# Substitutions in a minibinder for a TonB C-terminal domain

The target is a TonB C-terminal domain-containing protein from unclassified Acidobacteriota.

Target sequence: MQLDVSNFCCPEYIEQMVTLIQRNWQQNQGIRGSTVMKFTITRGGSIQGVMLERPSGFLALDLAAERALLITRLPELPPQFPNPTLTVNITFDYR

Starting binder: DEKIKEMEEALKKEAKKYIKIMNKPYEEKSEEEKKELESLAEFLIKKFNLSEEEIEKMAEKGSGRKPESKEEKKRNFVYWMMYRVLRNQ

Here is the predicted structure of the unmutated complex.
């Protein structure tokens, strides 16, 4: 699982985000593939605006990636982050 | 948007039977499976009066790129519709 953020202030937050999303991700689907999702994190740590950015071609993989995002609760964005929201792409690599 | 929601509702009860077909590479699908998906696309297009522009936009979302053929357009449109229906279940 790989996050696409550049010049982000706060690597510990990235590590927390990856850990929390990965905890909710059902990686074992019996299908190899890759799904890219886009989402927006609010100042309060809510995930919104979840979009299927690049489909894998397998519905099971794309649905598992989305579910992992929708059920994940994140910490608040760091106070030193200047914007009200953070929009990121995340790649879910299956097997 | 209201048209998309009506299509989702029309497919709601049927979507799960297509999961196995959709979780297989297109090249591995039987001719019967390919025909079934094409017929579904044509049914939705006709019933909901979809324009070529509407179909192309949805097909682009279902593949991440512009479709290069009519067959690809229909195929990827169906993929997008199934994703939308199943994500709500």
């Amino acid at each position: 699982m790989q996050l696409d953020v550049s010049n982000f202030c706060c690597p510990e937050y990235i590590e927390q985000m990856v850990t929390l999303i990965q905890r909710n991700w059902q990686q074992n689907q019996g299908i190899r593939g890759s799904t890219v999702m886009k989402f927006t994190i609010t100042r309060g740590g809510s995930i919104q605006g979840v979009m299927l950015e690049r489909p894998s071609g397998f519905l099971a993989l794309d649905l598992a990636a989305e579910r992992a995002l929708l059920i994940t609760r994140l910490p608040e964005l760091p106070p030193q982050f200047p914007n009200p929201t953070l929009t990121v792409n995340i790649t879910f690599d299956y097997r | 948007d209201e048209k998309i929601k009506e299509m989702e509702e029309a497919l709601k009860k049927e979507a799960k039977k297509y999961i196995k077909i959709m979780n297989k590479p297109y090249e591995e699908k039987s001719e019967e499976e390919k025909k079934e998906l094409e017929s579904l696309a044509e049914f939705l297009i006709k019933k909901f009066n979809l324009s070529e522009e509407e179909i192309e936009k949805m097909a682009e979302k279902g593949s991440g790129r512009k479709p290069e053929s009519k067959e690809e357009k229909k195929r990827n449109f169906v993929y997008w519709m199934m994703y939308r229906v199943l994500r709500n279940q």

All structures and binding effects here are computed, not measured.

## Helices 4 and 5 of the binder

Problem: True or false: compared with the reference (the best design so far), the binder substitution S63->A changes predicted binding very little.

Solution: True. Serine in helix 4 only grazes target P55, and so does alanine, so the hydroxyl appears dispensable. The starting design remains the reference.

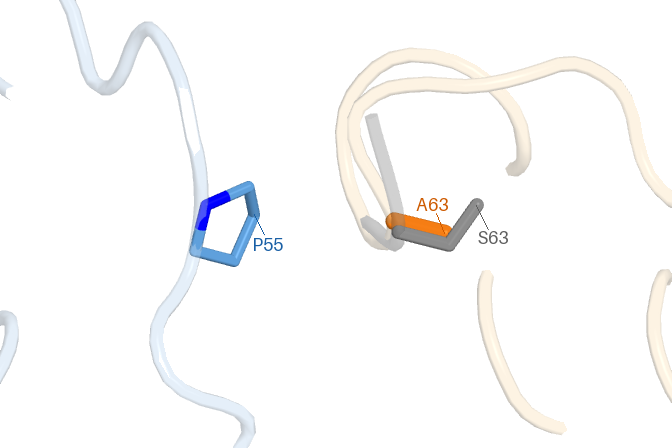
S63->A near target P55, with the old side chain gray, the new one orange and the target blue. The close-ups each come from a single predicted structure, whose polar contacts are dashed; a bond that most other predictions lack is treated as absent in the text.

Problem: Is it correct to say that L86->E, in helix 5, outperforms the reference in predicted binding?

Solution: No, it falls far short. Leucine rests against target L63, whereas the glutamate variant cannot be placed reliably on the target. A charge is probably a poor replacement for a snug hydrophobic contact.

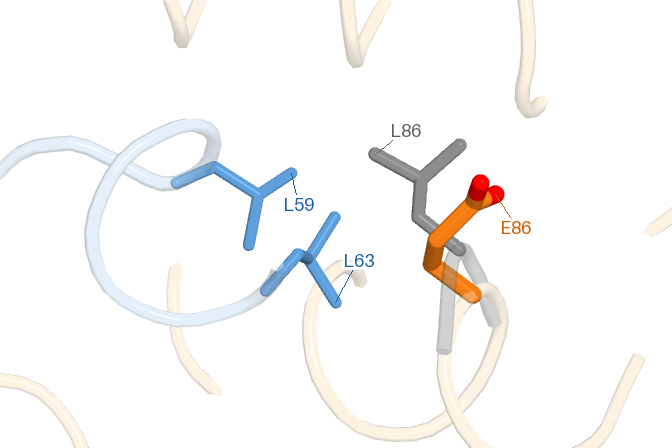
L86->E with target L59 and L63.

Problem: Is the predicted effect of M82->A, also in helix 5, positive, negative or null?

Solution: Negative. Methionine only brushes target L59, yet with alanine the binding arrangement becomes uncertain. The long side chain may fill space at the interface or brace the binder itself.

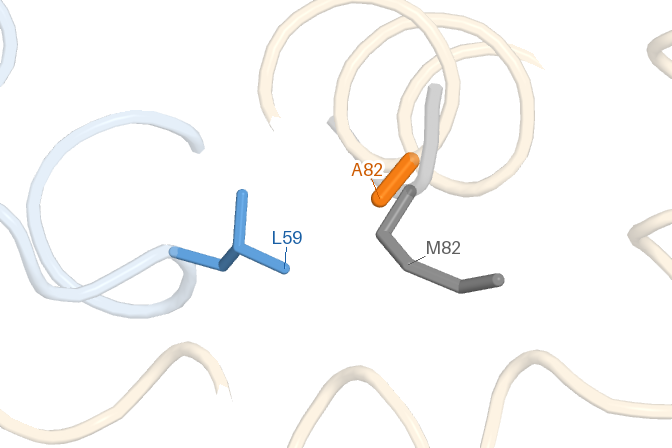
M82->A beside target L59.

Problem: What happens to predicted binding with R87->F, further along this helix?

Solution: It likely drops steeply. Arginine lies against target E66 and forms a salt bridge with it. Phenylalanine has no charge to offer, which may be why no convincing complex emerges.

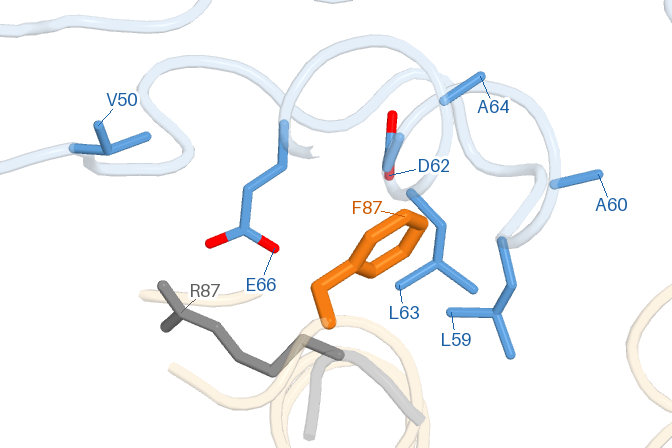
R87->F laid onto the reference's pose, with nearby target residues including D62, L63 and E66.

## The binder's loops and helix 5

Problem: Classify predicted binding after P25->K, in the loop following helix 2, as increased, decreased or unchanged.

Solution: Increased. Both residues lean on target F58, so the gain involves no new partner at this position. Lysine's flexible chain may fit the aromatic ring better, or removing proline may relax the loop. This variant becomes the reference.

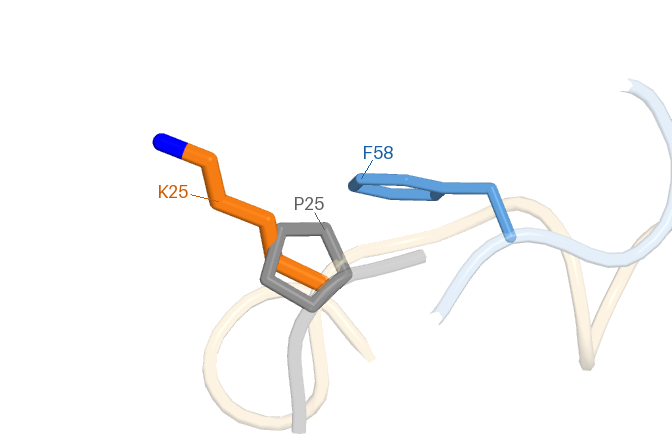
P25->K beside target F58.

Problem: Does K25->I compromise predicted binding?

Solution: Yes, severely. Isoleucine leaves target F58 for G57, touching it and forming a backbone-to-backbone hydrogen bond. Binder K24 takes over F58, and binder Y26 meets target S56 and G57. Meanwhile, binder N23 loses target I31, and binder W80 loses target L52. The branched side chain seems to shift the loop into a less favorable position despite the new contacts.

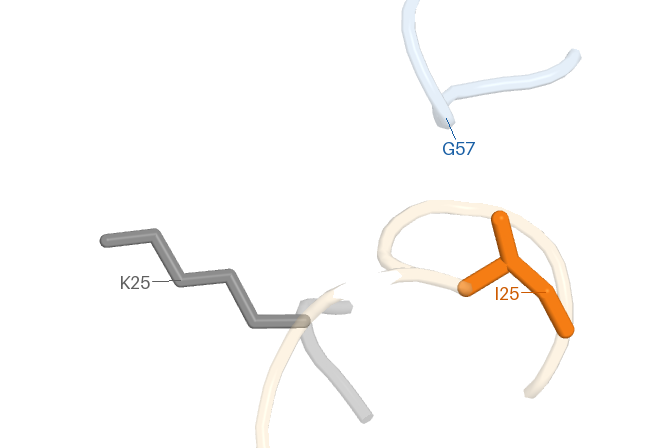
K25->I near target G57, with the old binder laid onto the new pose.

Problem: True or false: Y79->N, in helix 5, leaves predicted binding almost as it is.

Solution: False; it deteriorates sharply. Tyrosine covers target G57, F58 and L59, and hydrogen-bonds to D62 and to the backbone of F58 and L59. Asparagine is presumably too short to combine these roles, and the model finds no dependable placement for the variant.

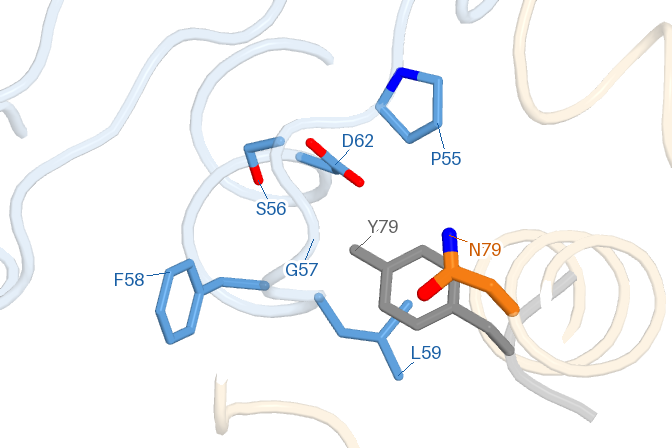
Y79->N with the target stretch from P55 to L59, and D62.

Problem: Would you be correct to expect E14->G, in a binder loop, to outperform the reference?

Solution: Yes, it is predicted to bind better. Neither residue keeps a steady hold on the target, so contacts do not explain the gain. Glycine might let the loop turn more comfortably. The reference now carries G14 and K25.

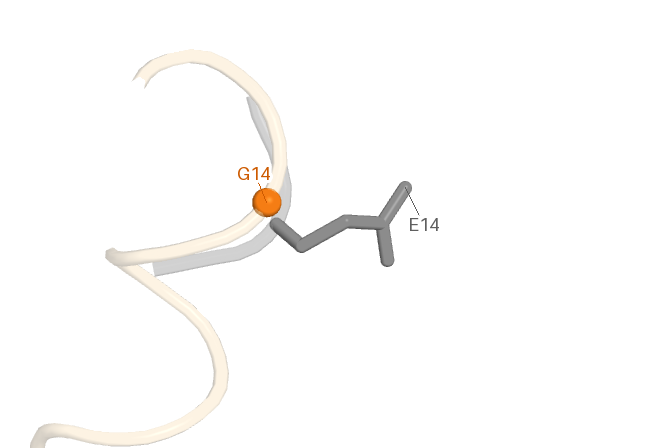
E14->G, with no target residue near enough to be drawn.

## The binder's C-terminal end and helix 4

Problem: Is the effect of R87->N on computed affinity positive, negative or null?

Solution: Strongly negative. Asparagine is polar, but it lacks the reach and charge with which arginine engages target E66. The variant's position on the target is unresolved.

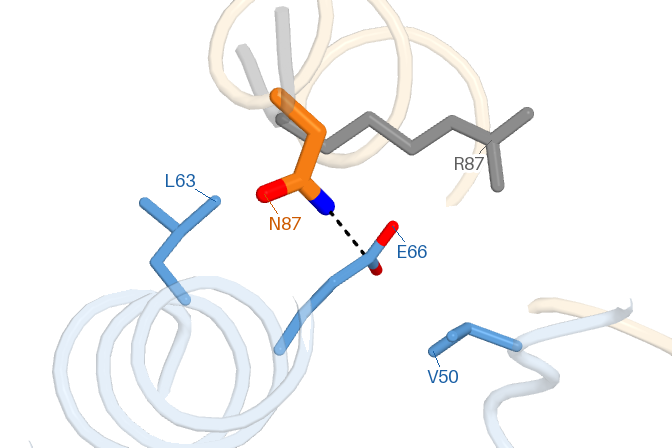
R87->N with target V50, L63 and E66.

Problem: What happens to modelled binding with the longer amide, R87->Q?

Solution: It likely falls a long way. Glutamine still touches target E66, but a hydrogen bond replaces the salt bridge. Binder M22 also loses its backbone hydrogen bond to target L59. Reaching E66 is apparently not enough without the positive charge.

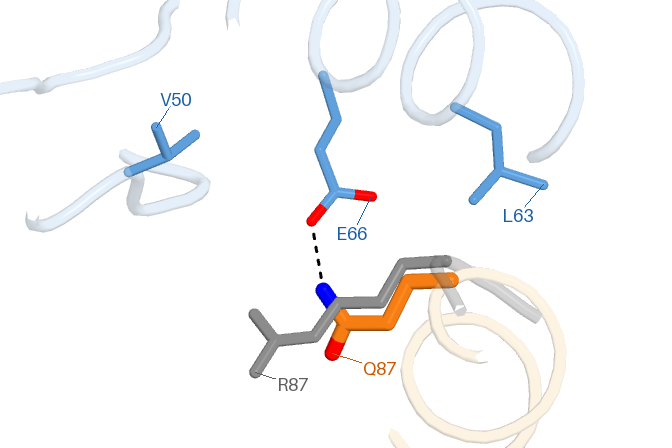
R87->Q with target V50, L63 and E66.

Problem: Classify the predicted effect of K61->P, in helix 4, as increased, decreased or unchanged binding.

Solution: Greatly decreased. Lysine skims target L52 and P55, proline skims only L52, and binder W80 gains a contact with P55. These small shifts hardly account for the loss. More plausibly, proline distorts the helix, since it has no backbone NH to hydrogen-bond with.

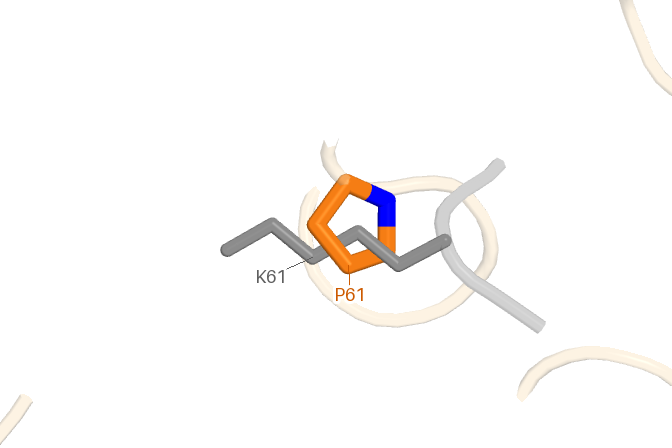
K61->P, with no target residue within drawing range.

Problem: Tell me whether L86->R compromises predicted binding.

Solution: It does, badly. Leucine's contact with target L63 gives way to a complex that cannot be modelled with confidence. Both charges have now fared poorly here, suggesting that the site needs a nonpolar partner.

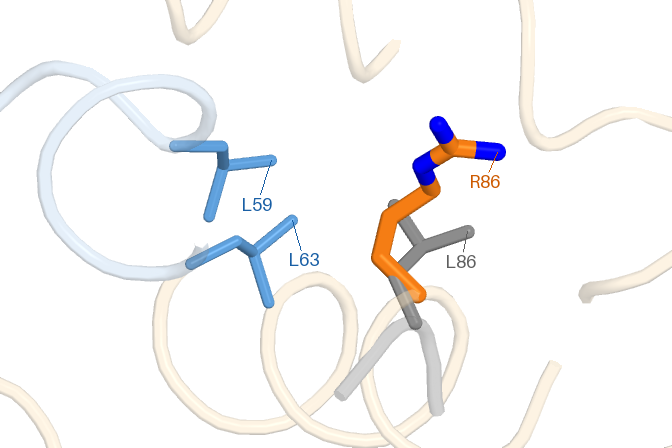
L86->R with target L59 and L63.

Problem: True or false: R87->H makes little difference to computed binding.

Solution: False; it becomes much weaker, and the pose is uncertain. Histidine is shorter than arginine and mostly uncharged at neutral pH, so it probably cannot sustain the salt bridge to target E66.

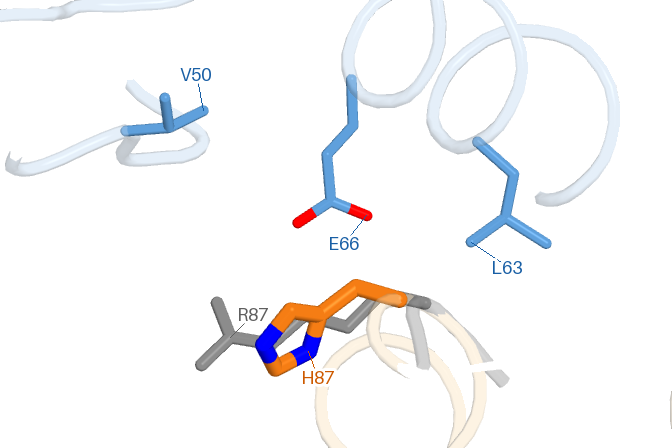
R87->H with target V50, L63 and E66.

## Side chains facing target F58 and L63

Problem: Is it correct that K25->F beats the reference in predicted binding?

Solution: No, it does far worse. Two aromatic rings can stack, but exchanging the lysine on target F58 for phenylalanine yields no trustworthy pose. Together with isoleucine, this suggests that the loop poorly accommodates bulky hydrophobic side chains.

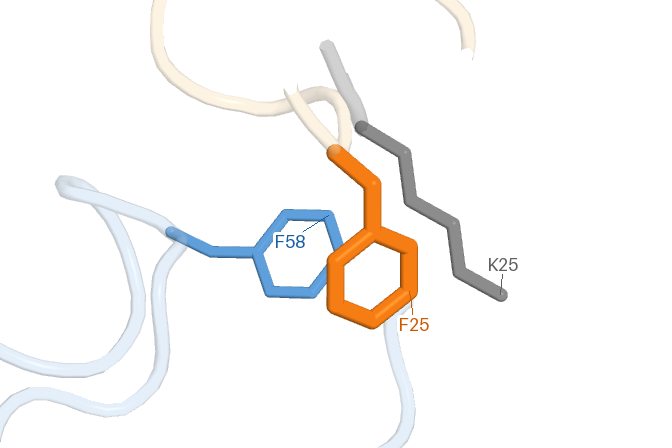
K25->F beside target F58.

Problem: Is the predicted effect of L86->V positive, negative or null?

Solution: Negative, by a wide margin. Valine still meets target L63, but three other contacts disappear: binder M22's backbone hydrogen bond to target L59, binder N23's contact with target I31, and binder R87's packing against target E66. Shorter and less suited to a helix, valine may change how the whole binder sits. Shape seems to matter here as well as hydrophobicity.

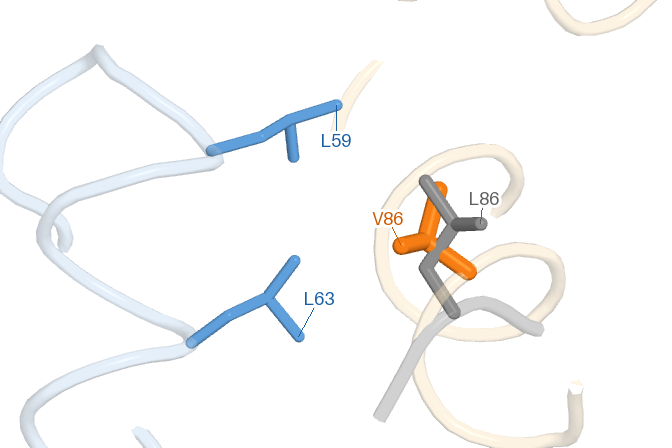
L86->V with target L59 and L63.

## Helices 2, 3 and 4 of the binder

Problem: What is expected to happen to binding with K47->A, in helix 3?

Solution: It likely goes down. Neither residue makes lasting contact with the target, so the interface offers no direct explanation. The lysine may support the binder's fold or charge balance.

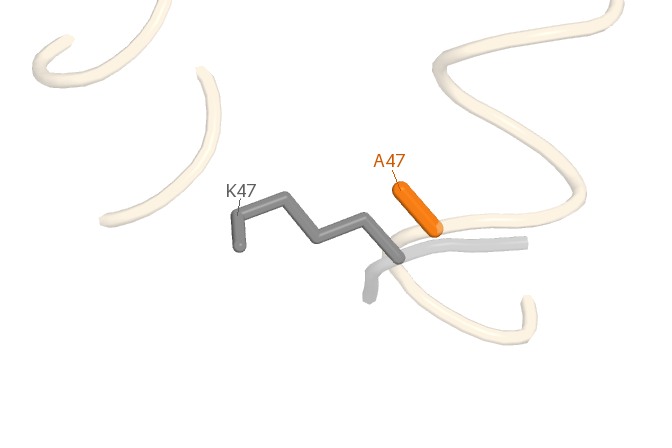
K47->A, with no target residue close enough to appear.

Problem: Classify modelled binding after M22->Q, in helix 2, as increased, decreased or unchanged.

Solution: Increased. Like methionine, glutamine nestles against target L59 and keeps the backbone-to-backbone hydrogen bond with it. Binder M82 now packs against L59 too, so the gain may come from a closer fit around that leucine. Q22 joins G14 and K25 in the reference.

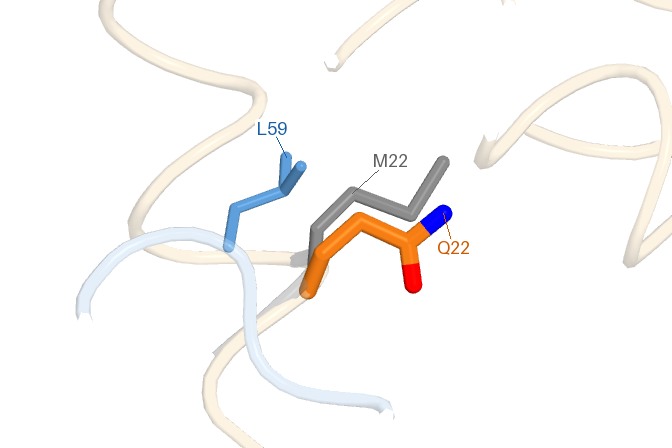
M22->Q beside target L59.

Problem: Does S63->A compromise predicted binding when made in this reference?

Solution: No, it stays about the same. As in the earlier step, serine and alanine both make only glancing contact with target P55. The reference keeps its serine.

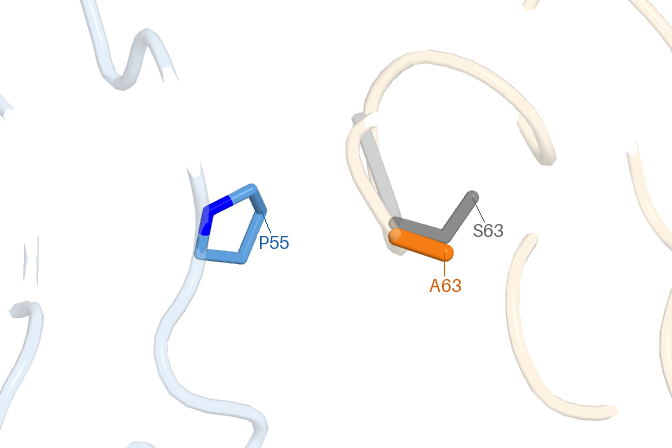
S63->A near target P55.

## The whole interface

The best design combines E14->G, M22->Q and P25->K. It is predicted to bind far better than the starting design, and its interface is modelled with confidence.

Final binder: DEKIKEMEEALKKGAKKYIKIQNKKYEEKSEEEKKELESLAEFLIKKFNLSEEEIEKMAEKGSGRKPESKEEKKRNFVYWMMYRVLRNQ

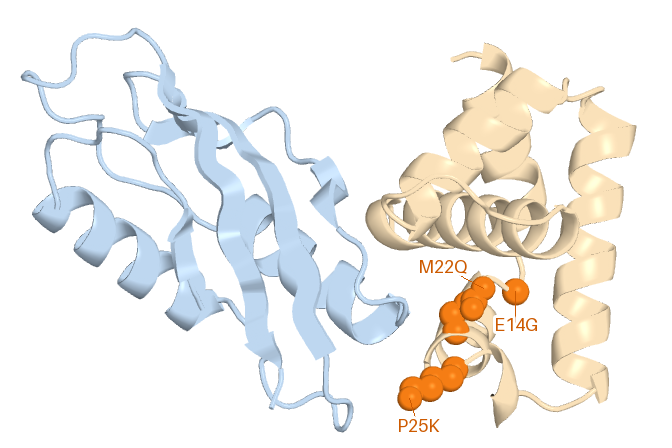
The final complex, with the target pale blue, the binder pale orange and the side chains that differ from the start as orange spheres.

The predictions favor a binder that covers the target's G57 and F58 loop and the adjoining helix from L59 to E66, with binder helix 5 carrying much of the interface. They favor tyrosine at 79 for combined packing and hydrogen bonding, methionine at 82 beside target L59, leucine at 86 against target L63, and arginine at 87 for the salt bridge to target E66. Binder Y83 touches target L52, D62 and L63 and hydrogen-bonds to E66, although no step tests it.

Around helix 2, the predictions favor glutamine at 22 against target L59 and a flexible lysine at 25 against target F58. Two untested binder residues complete this side: I19 meets target L63, while N23 touches target I31 and hydrogen-bonds to the backbone of L59 and A60. Away from the interface, glycine at 14 and lysine at 47 are preferred, and position 63 accepts serine or alanine.

The predictions argue against shortening binder residues 79, 82 or 86, placing a charge at 86, removing the charge at 87, putting bulky hydrophobic residues at 25, or introducing proline at 61.